The target is a response regulator from Flavobacterium, possibly just one domain of the full protein.

Its sequence is: MQKKILLVDDDKDDRDFFIDAVGAVSDAIAITALESGITLLQDLDNGKIPMPDLIVLDINIPQFDGWMCLSELKKSLLYQHLPVIMYSTSSSLLTADKAKDAGAVCFFSKPFNYKEYKEIIKELYQHLEQGNLDELPKNSKYFF

The starting design is a helical minibinder of 64 residues: SEWEKVRKRIEKAANFYGDDEDLERAFGKLLKEVPPELKEEAKKEFERILEEMRKEKAKERRRQ

A model of the two together, with the target as the first chain:
Amino acid sequence: MQKKILLVDDDKDDRDFFIDAVGAVSDAIAITALESGITLLQDLDNGKIPMPDLIVLDINIPQFDGWMCLSELKKSLLYQHLPVIMYSTSSSLLTADKAKDAGAVCFFSKPFNYKEYKEIIKELYQHLEQGNLDELPKNSKYFF
Amino acid sequence: SEWEKVRKRIEKAANFYGDDEDLERAFGKLLKEVPPELKEEAKKEFERILEEMRKEKAKERRRQ
Repeated sequence: MQKKILLVDDDKDDRDFFIDAVGAVSDAIAITALESGITLLQDLDNGKIPMPDLIVLDINIPQFDGWMCLSELKKSLLYQHLPVIMYSTSSSLLTADKAKDAGAVCFFSKPFNYKEYKEIIKELYQHLEQGNLDELPKNSKYFF
Repeated sequence: SEWEKVRKRIEKAANFYGDDEDLERAFGKLLKEVPPELKEEAKKEFERILEEMRKEKAKERRRQ
């Protein structure tokens, strides 16, 4: 029953904020956090990281950005089914459209504060539990 | 400088949590990542920010 989220974000503070917000919402989520997606497929292949139920992927990662990581996941016959939610400090609707076109489930902007993050995580967890992540944009003001 | 990097991380956390109780709870994790020679300066900066938050909270209550 424990859900597994893989977080890919190069910013230590942003990783810590996400982990803190998840811990405040649920004890039933296990998080693996990576600084980069460059070895992600290899790490899944060899069992170095556990198979996730959801990947949360930062767009702006140096050298091997989130778009490159998303593309690699969606080209893989083994991993293309893994749901990916993109996030960034940008709140552009163009970014959300690009994320969906590239095969992400949806997009959210990194929240400015902890209270908002907890609300985002509650909504994310509910849909992850129900298996309907693709309905987040219809049911939430935070997801696009 | 190393201190400027630490101070910026403290300020980012203060802005994110926005509340003295939440920031105080997160303090221990932040401090573990501070280089040993800077830990006392980090504690002082953290306490200064908490005091500012508490003062603002007190002003807000009087205005209500």

The site on the target pairs an acidic stretch (Asp11, Asp13, Asp14, Asp16 and Asp20, with Lys12 among them) with a largely aromatic patch (Phe17, Pro111, Phe112, Asn113, Tyr114 and Tyr117). The binder faces it with its first two helices and the loop between them. All structures and outcomes here come from computation and interface scores, not from experiment. Each mutant is made from, and compared with, the best design so far, called the reference.

What happens on changing leucine 31 to phenylalanine, at a position in the binder's second helix with no steady target contact? The mutant is superior by the score and becomes the reference. Phe31 makes no steady contact either, so the interface does not explain the gain. The larger ring may improve packing within the binder.

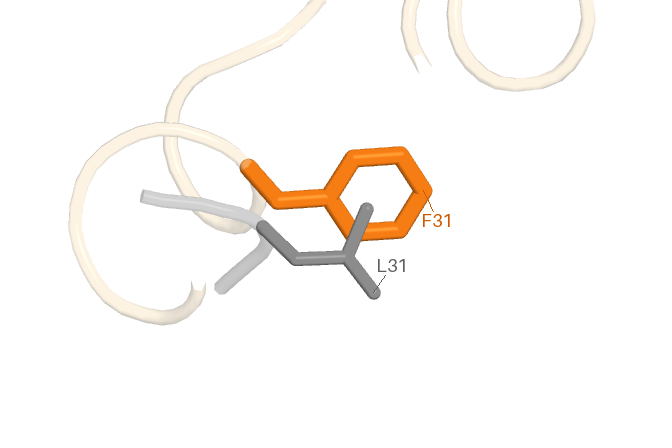
Leucine 31 to phenylalanine, old side chain gray and new orange, with no target residue (blue in the close-ups) near enough to draw. The close-ups each come from a single predicted structure, whose polar contacts are dashed; the discussion ignores those that don't recur across predictions.

What if we change lysine 12 to valine, alanine 13 to isoleucine, tyrosine 17 to valine and aspartate 22 to alanine? The binder's Lys12 forms salt bridges with target Asp11 and Asp14, and its Ala13 rests on target Phe17. Its Tyr17 lies against target Phe17 and Tyr114 and hydrogen bonds to Asp20, while its Asp22 also touches Tyr114. This mutant is far inferior by the score and cannot be placed reliably on the target. Losing both a positive charge and an aromatic ring is a plausible cause.

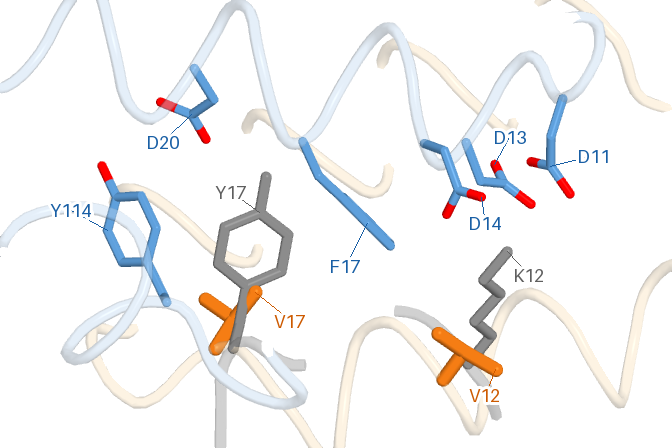
Lysine 12 to valine and tyrosine 17 to valine, overlaid on the reference pose near target Asp11, Asp14, Phe17, Asp20 and Tyr114.

How does the binder fare with lysine 12 to arginine, glutamate 41 to glutamine, lysine 44 to alanine and methionine 53 to arginine? Besides its salt bridges, binder Lys12 lies against target Asp13 and Phe17; the other three, in the third helix, have no lasting target contact. By the score the mutant is superior, and all four substitutions join Phe31 in the reference.

Binder Arg12 keeps the lysine's contacts and adds a salt bridge to target Asp13. Nearby, binder Arg9 gains a bridge to target Asp16 but approaches the target's like-charged Lys12, and binder Phe16 reaches target Phe112. The binder's Ala13 and Glu33 lose their packing against target Phe17 and Lys12, respectively. Arginine's broad guanidinium group can engage several carboxylates at once, which may explain the gain, although this substitution is not tested alone.

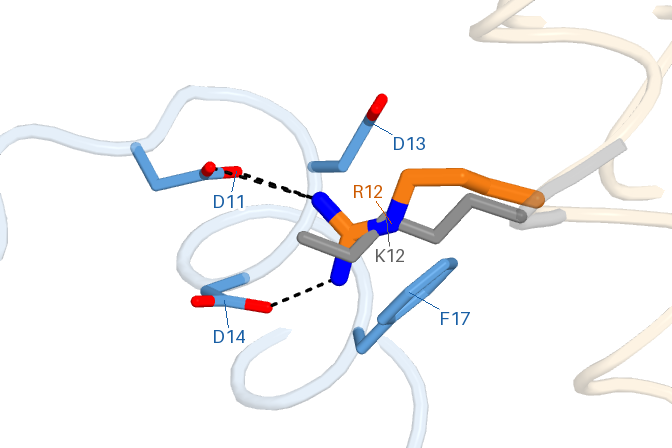
Lysine 12 to arginine, with target Asp11, Asp13, Asp14 and Phe17.

What follows from asparagine 15 to glutamine, phenylalanine 16 to histidine, tyrosine 17 to alanine and aspartate 22 to asparagine? Binder Asn15 only grazes target Phe112, but its neighbor Phe16 sits among target Phe17, Phe112, Asn113, Tyr114 and Tyr117, with a backbone hydrogen bond to Tyr114. The binder's Tyr17 and Asp22 lean on that same tyrosine. The result is far inferior by the score, with no dependable binding arrangement. A smaller, polar ring at 16 and no ring at 17 probably leave the aromatic patch poorly covered.

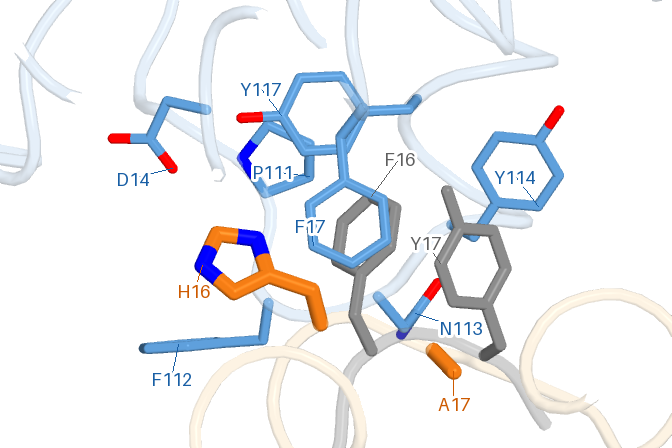
Phenylalanine 16 to histidine and tyrosine 17 to alanine, with target Phe17, Phe112, Tyr114 and Tyr117.

What does arginine 12 to aspartate do on its own, where the binder bridges target Asp11, Asp13 and Asp14? It makes the design far inferior by the score. The new Asp12 still touches target Asp13, now acid against acid, and the salt bridges and the contact with target Phe17 are gone. This isolated change suggests that the acidic cluster favors a long, positive side chain here.

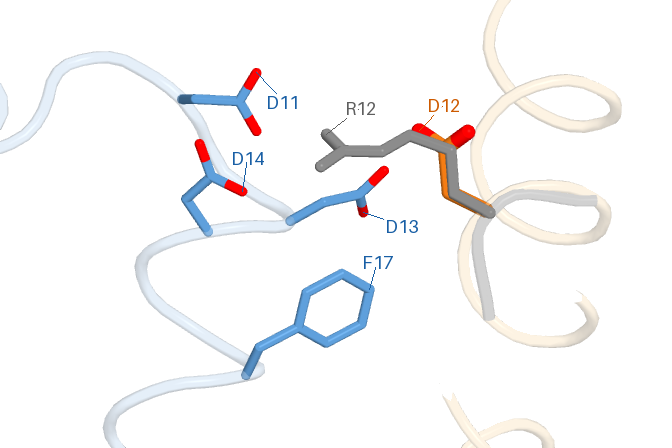
Arginine 12 to aspartate, with target Asp11, Asp13, Asp14 and Phe17.

What about arginine 9 to lysine, arginine 12 to leucine, phenylalanine 16 to leucine and tyrosine 17 to phenylalanine? The two binder arginines pair with the acidic stretch, and the two rings meet the aromatic patch. The mutant scores as far inferior, and its position on the target is uncertain. Leucine cannot form salt bridges at 12 and offers less surface at 16, while phenylalanine lacks the hydroxyl for bonding to target Asp20. Any of these could contribute.

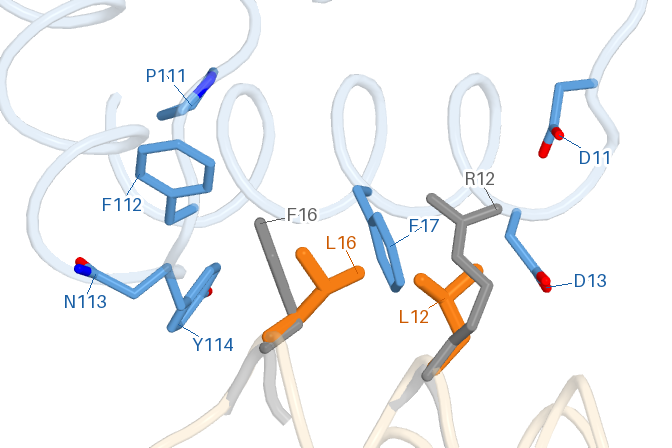
Phenylalanine 16 to leucine and arginine 12 to leucine, overlaid on the reference pose near target Asp11, Asp13, Phe17, Phe112 and Tyr114.

How do alanine 13 to glycine, aspartate 22 to alanine, arginine 25 to lysine and glutamate 33 to aspartate work together? Binder Ala13 now just brushes target Phe17. On the binder's second helix, Asp22 touches target Tyr114, Arg25 bridges target Asp20 and hydrogen bonds to Tyr114, and Glu33 bridges target Lys12. Together they are far inferior by the score, and no clear pose emerges. Glycine may loosen the first helix, and the shorter charged side chains may fall short of their partners.

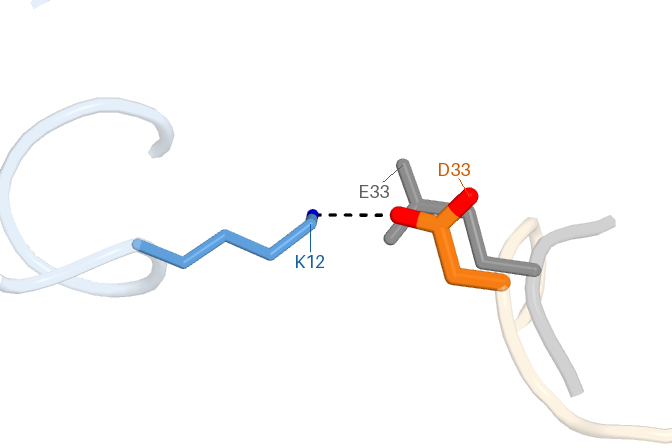
Glutamate 33 to aspartate, with target Lys12.

What would you expect from arginine 12 to lysine, phenylalanine 16 to leucine, tyrosine 17 to tryptophan and arginine 25 to phenylalanine? Binder Arg12 holds the acidic cluster, Phe16 occupies the aromatic patch, and Tyr17 and Arg25 both engage target Asp20 and Tyr114. The score marks this mutant as far inferior, and its contacts cannot be assigned with confidence. Lysine already served at position 12 in the starting design, so suspicion falls more on the other three substitutions.

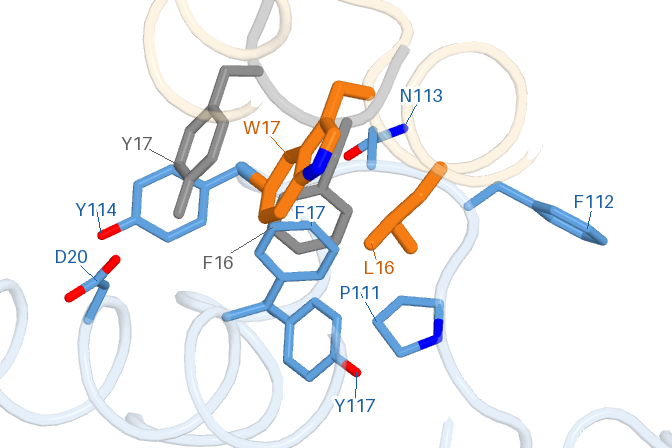
Phenylalanine 16 to leucine and tyrosine 17 to tryptophan, with target Phe17, Asp20, Phe112, Tyr114 and Tyr117.

How does the site receive asparagine 15 to leucine, phenylalanine 16 to tryptophan, tyrosine 17 to tryptophan and arginine 25 to histidine? Binder Asn15 skims target Phe112, and the other three all contact target Tyr114. The design proves far inferior by the score, without a trustworthy placement. Two tryptophans may be too bulky for the patch, and histidine, short and mostly neutral, is unlikely to keep the salt bridge to target Asp20.

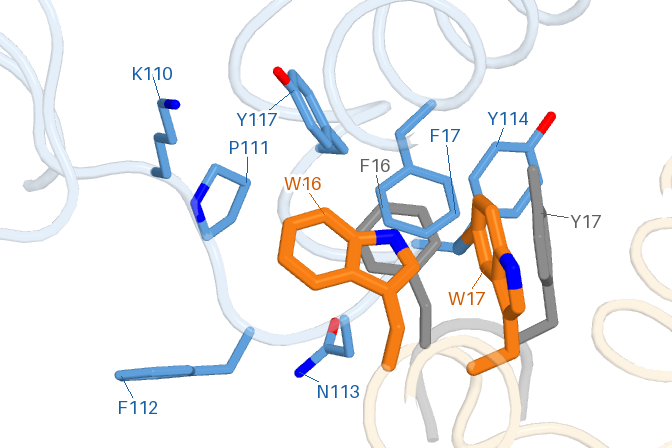
Phenylalanine 16 to tryptophan and tyrosine 17 to tryptophan, with target Phe17, Pro111, Phe112, Tyr114 and Tyr117.

What comes of arginine 9 to glutamate, aspartate 22 to proline, lysine 29 to tryptophan and glutamate 33 to phenylalanine? Binder Arg9 bridges target Asp13 and Asp16, and binder Asp22 touches target Tyr114. The binder's Lys29 and Glu33 pair with target Asp20 and Lys12, respectively. By the score the outcome is far inferior, and the pose is unresolved. A likely reason is that the mutant gives up complementary charges and presents an acid to an acidic surface; proline might also disturb the second helix.

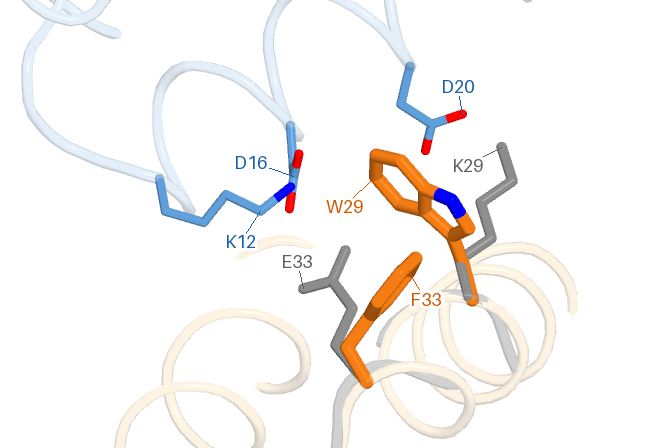
Lysine 29 to tryptophan and glutamate 33 to phenylalanine, overlaid on the reference pose near target Lys12, Asp16 and Asp20.

What if the substitutions are alanine 13 to glutamate, phenylalanine 16 to methionine, lysine 29 to tyrosine and glutamate 33 to glutamine? The binder's Ala13 and Phe16 lie by target Phe17, while its Lys29 and Glu33 make the salt bridges just described. This combination is far inferior by the score and yields no convincing complex. Methionine is hydrophobic but has no flat ring, and the added acid and lost charges may compound that loss.

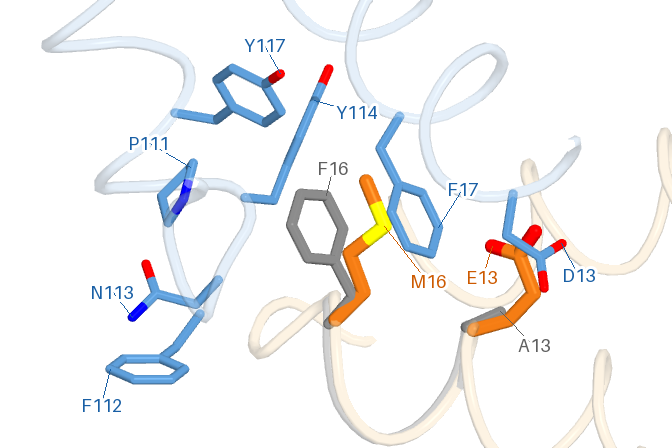
Phenylalanine 16 to methionine and alanine 13 to glutamate, overlaid on the reference pose near target Asp13, Phe17, Phe112 and Tyr114.

What is the effect of glycine 18 to leucine, at a binder loop position with no steady target contact? The mutant is about level by the score, and the reference stays. Leu18 does settle against target Asn113, but a hydrophobic side chain on a polar amide probably adds little. An extra contact need not improve a design.

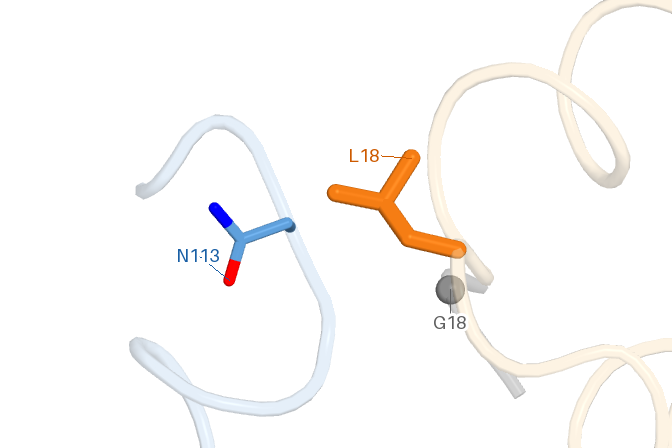
Glycine 18 to leucine, with target Asn113.

How about lysine 8 to arginine in the binder's first helix, with phenylalanine 46 to methionine, glutamate 51 to lysine and lysine 59 to alanine in its third? None of these residues consistently touches the target. The score is essentially unchanged, and the substitutions are not kept. The new side chains also stay out of the interface, which presumably explains the tolerance.

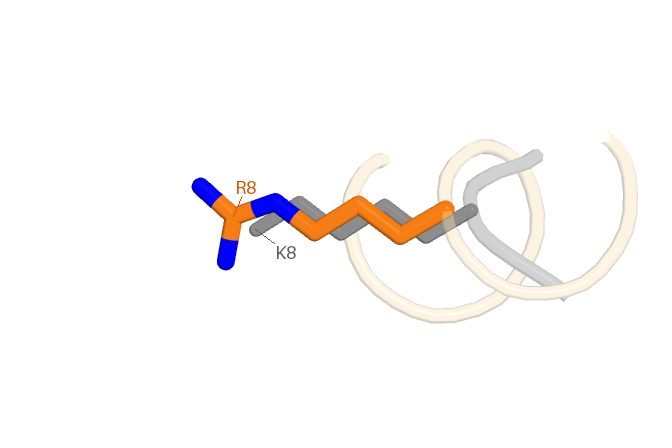
Lysine 8 to arginine, with no target residue close enough to draw.

Where do arginine 9 to glutamate, alanine 13 to threonine, tyrosine 17 to histidine and glutamate 33 to alanine lead? The binder's Arg9 and Glu33 make salt bridges, its Ala13 grazes target Phe17, and its Tyr17 contacts target Phe17, Asp20 and Tyr114. They lead to a design far inferior by the score, with no reliable pose. Both mutants carrying Glu9 fare badly, consistent with repulsion from target Asp13 and Asp16, but neither isolates that change.

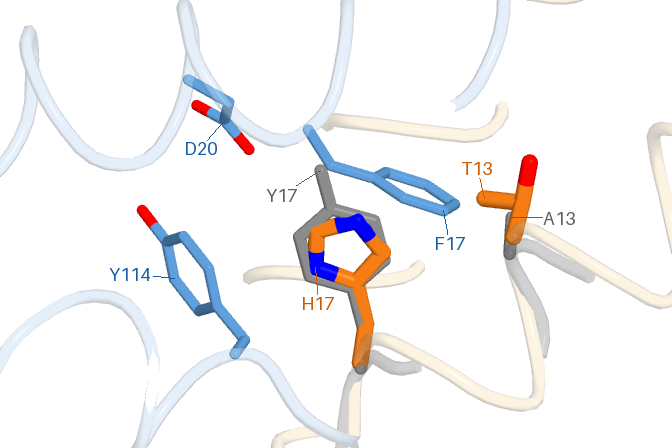
Tyrosine 17 to histidine and alanine 13 to threonine, overlaid on the reference pose near target Phe17, Asp20 and Tyr114.

What happens with lysine 8 to glutamine, glutamate 21 to aspartate, glutamine 41 to glutamate and alanine 44 to lysine? These binder positions lack steady target contacts, and the latter two regain their starting residues. The mutant roughly ties with the reference by the score and is set aside. None of the replacements engages the target. This suggests that Gln41 and Ala44 contributed little to the earlier gain, strengthening the case for binder Arg12 without excluding Arg53.

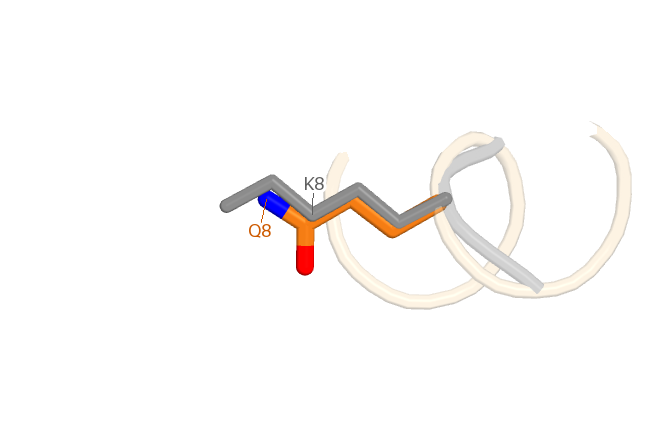
Lysine 8 to glutamine, with no target residue in drawing range.

What does lysine 43 to arginine bring, at a position in the binder's third helix without a regular target partner? The score hardly moves, so the lysine stays. Arginine preserves the charge and finds no partner either. Unlike at position 12, the same exchange apparently has no target carboxylates to act on.

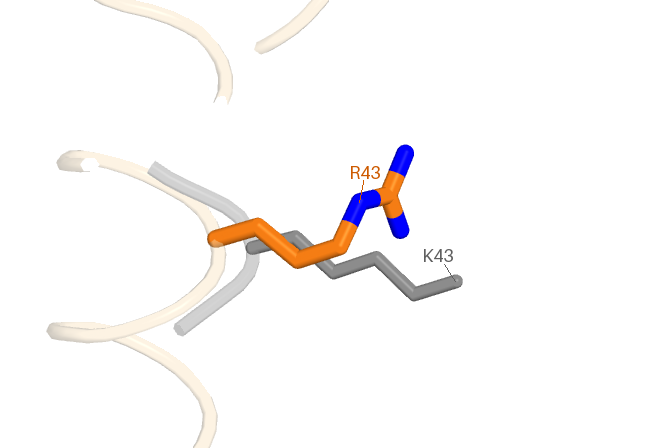
Lysine 43 to arginine, with no target residue near enough to show.

How does lysine 59 to alanine behave alone, removing a charge near the binder's end that makes no steady target contact? It is comparable by the score and is not carried forward. Ala59 likewise stays clear of the interface, and alanine probably maintains the helix.

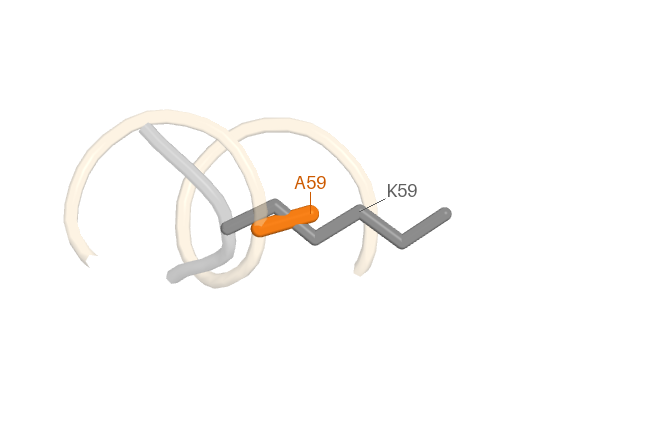
Lysine 59 to alanine, with no target residue close enough to appear.

What about phenylalanine 46 to methionine alone, replacing a ring in the binder's third helix that has no lasting target contact? The mutant is neither clearly superior nor inferior by the score, and the reference stands. Met46 gains no target contact, and its flexible hydrophobic chain may fill the ring's place adequately.

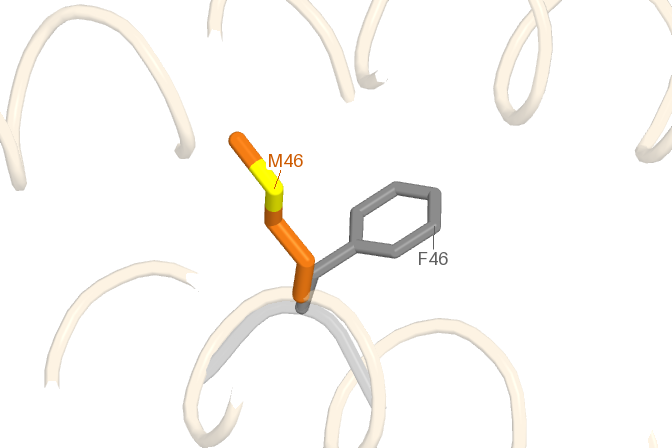
Phenylalanine 46 to methionine, with no target residue near enough to draw.

The best design overall carries leucine 31 to phenylalanine, lysine 12 to arginine, glutamate 41 to glutamine, lysine 44 to alanine and methionine 53 to arginine. It is far superior to the start by the score, and its interface is predicted with confidence.

Its sequence is: SEWEKVRKRIERAANFYGDDEDLERAFGKLFKEVPPELKEQAKAEFERILEERRKEKAKERRRQ

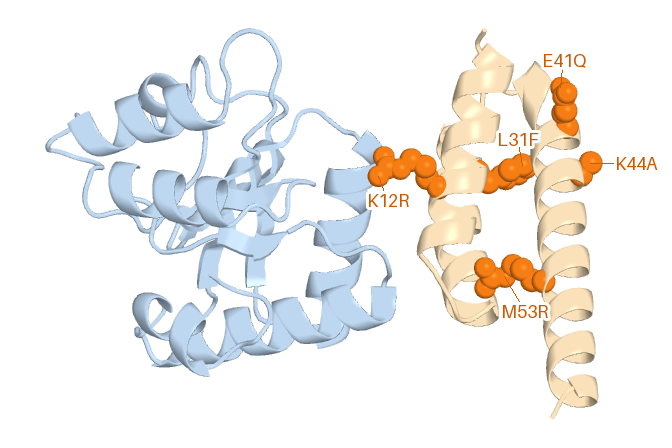
The whole final complex, target pale blue and binder pale orange, with side chains that differ from the start as orange spheres.

The predictions favor a binder that meets the target's acids with long, positive side chains. The best supported is Arg12, spanning target Asp11, Asp13 and Asp14. Binder Arg9 serves target Asp13 and Asp16, binder Arg25 and Lys29 serve target Asp20, and binder Glu33 supplies the opposite charge for target Lys12. At the aromatic patch they favor binder Phe16 in the middle and Tyr17 beside it, hydrogen bonded to target Asp20, with binder Asp22 against target Tyr114. Away from the interface, phenylalanine is preferred to leucine at binder position 31.

The clearest thing to avoid is an acid at binder position 12. The predictions also disfavor combinations that resize the rings at 16 and 17, replace the small Ala13 or disturb the flanking salt bridges, though their individual costs remain unknown. The third helix tolerates the substitutions tried and appears to offer the most freedom.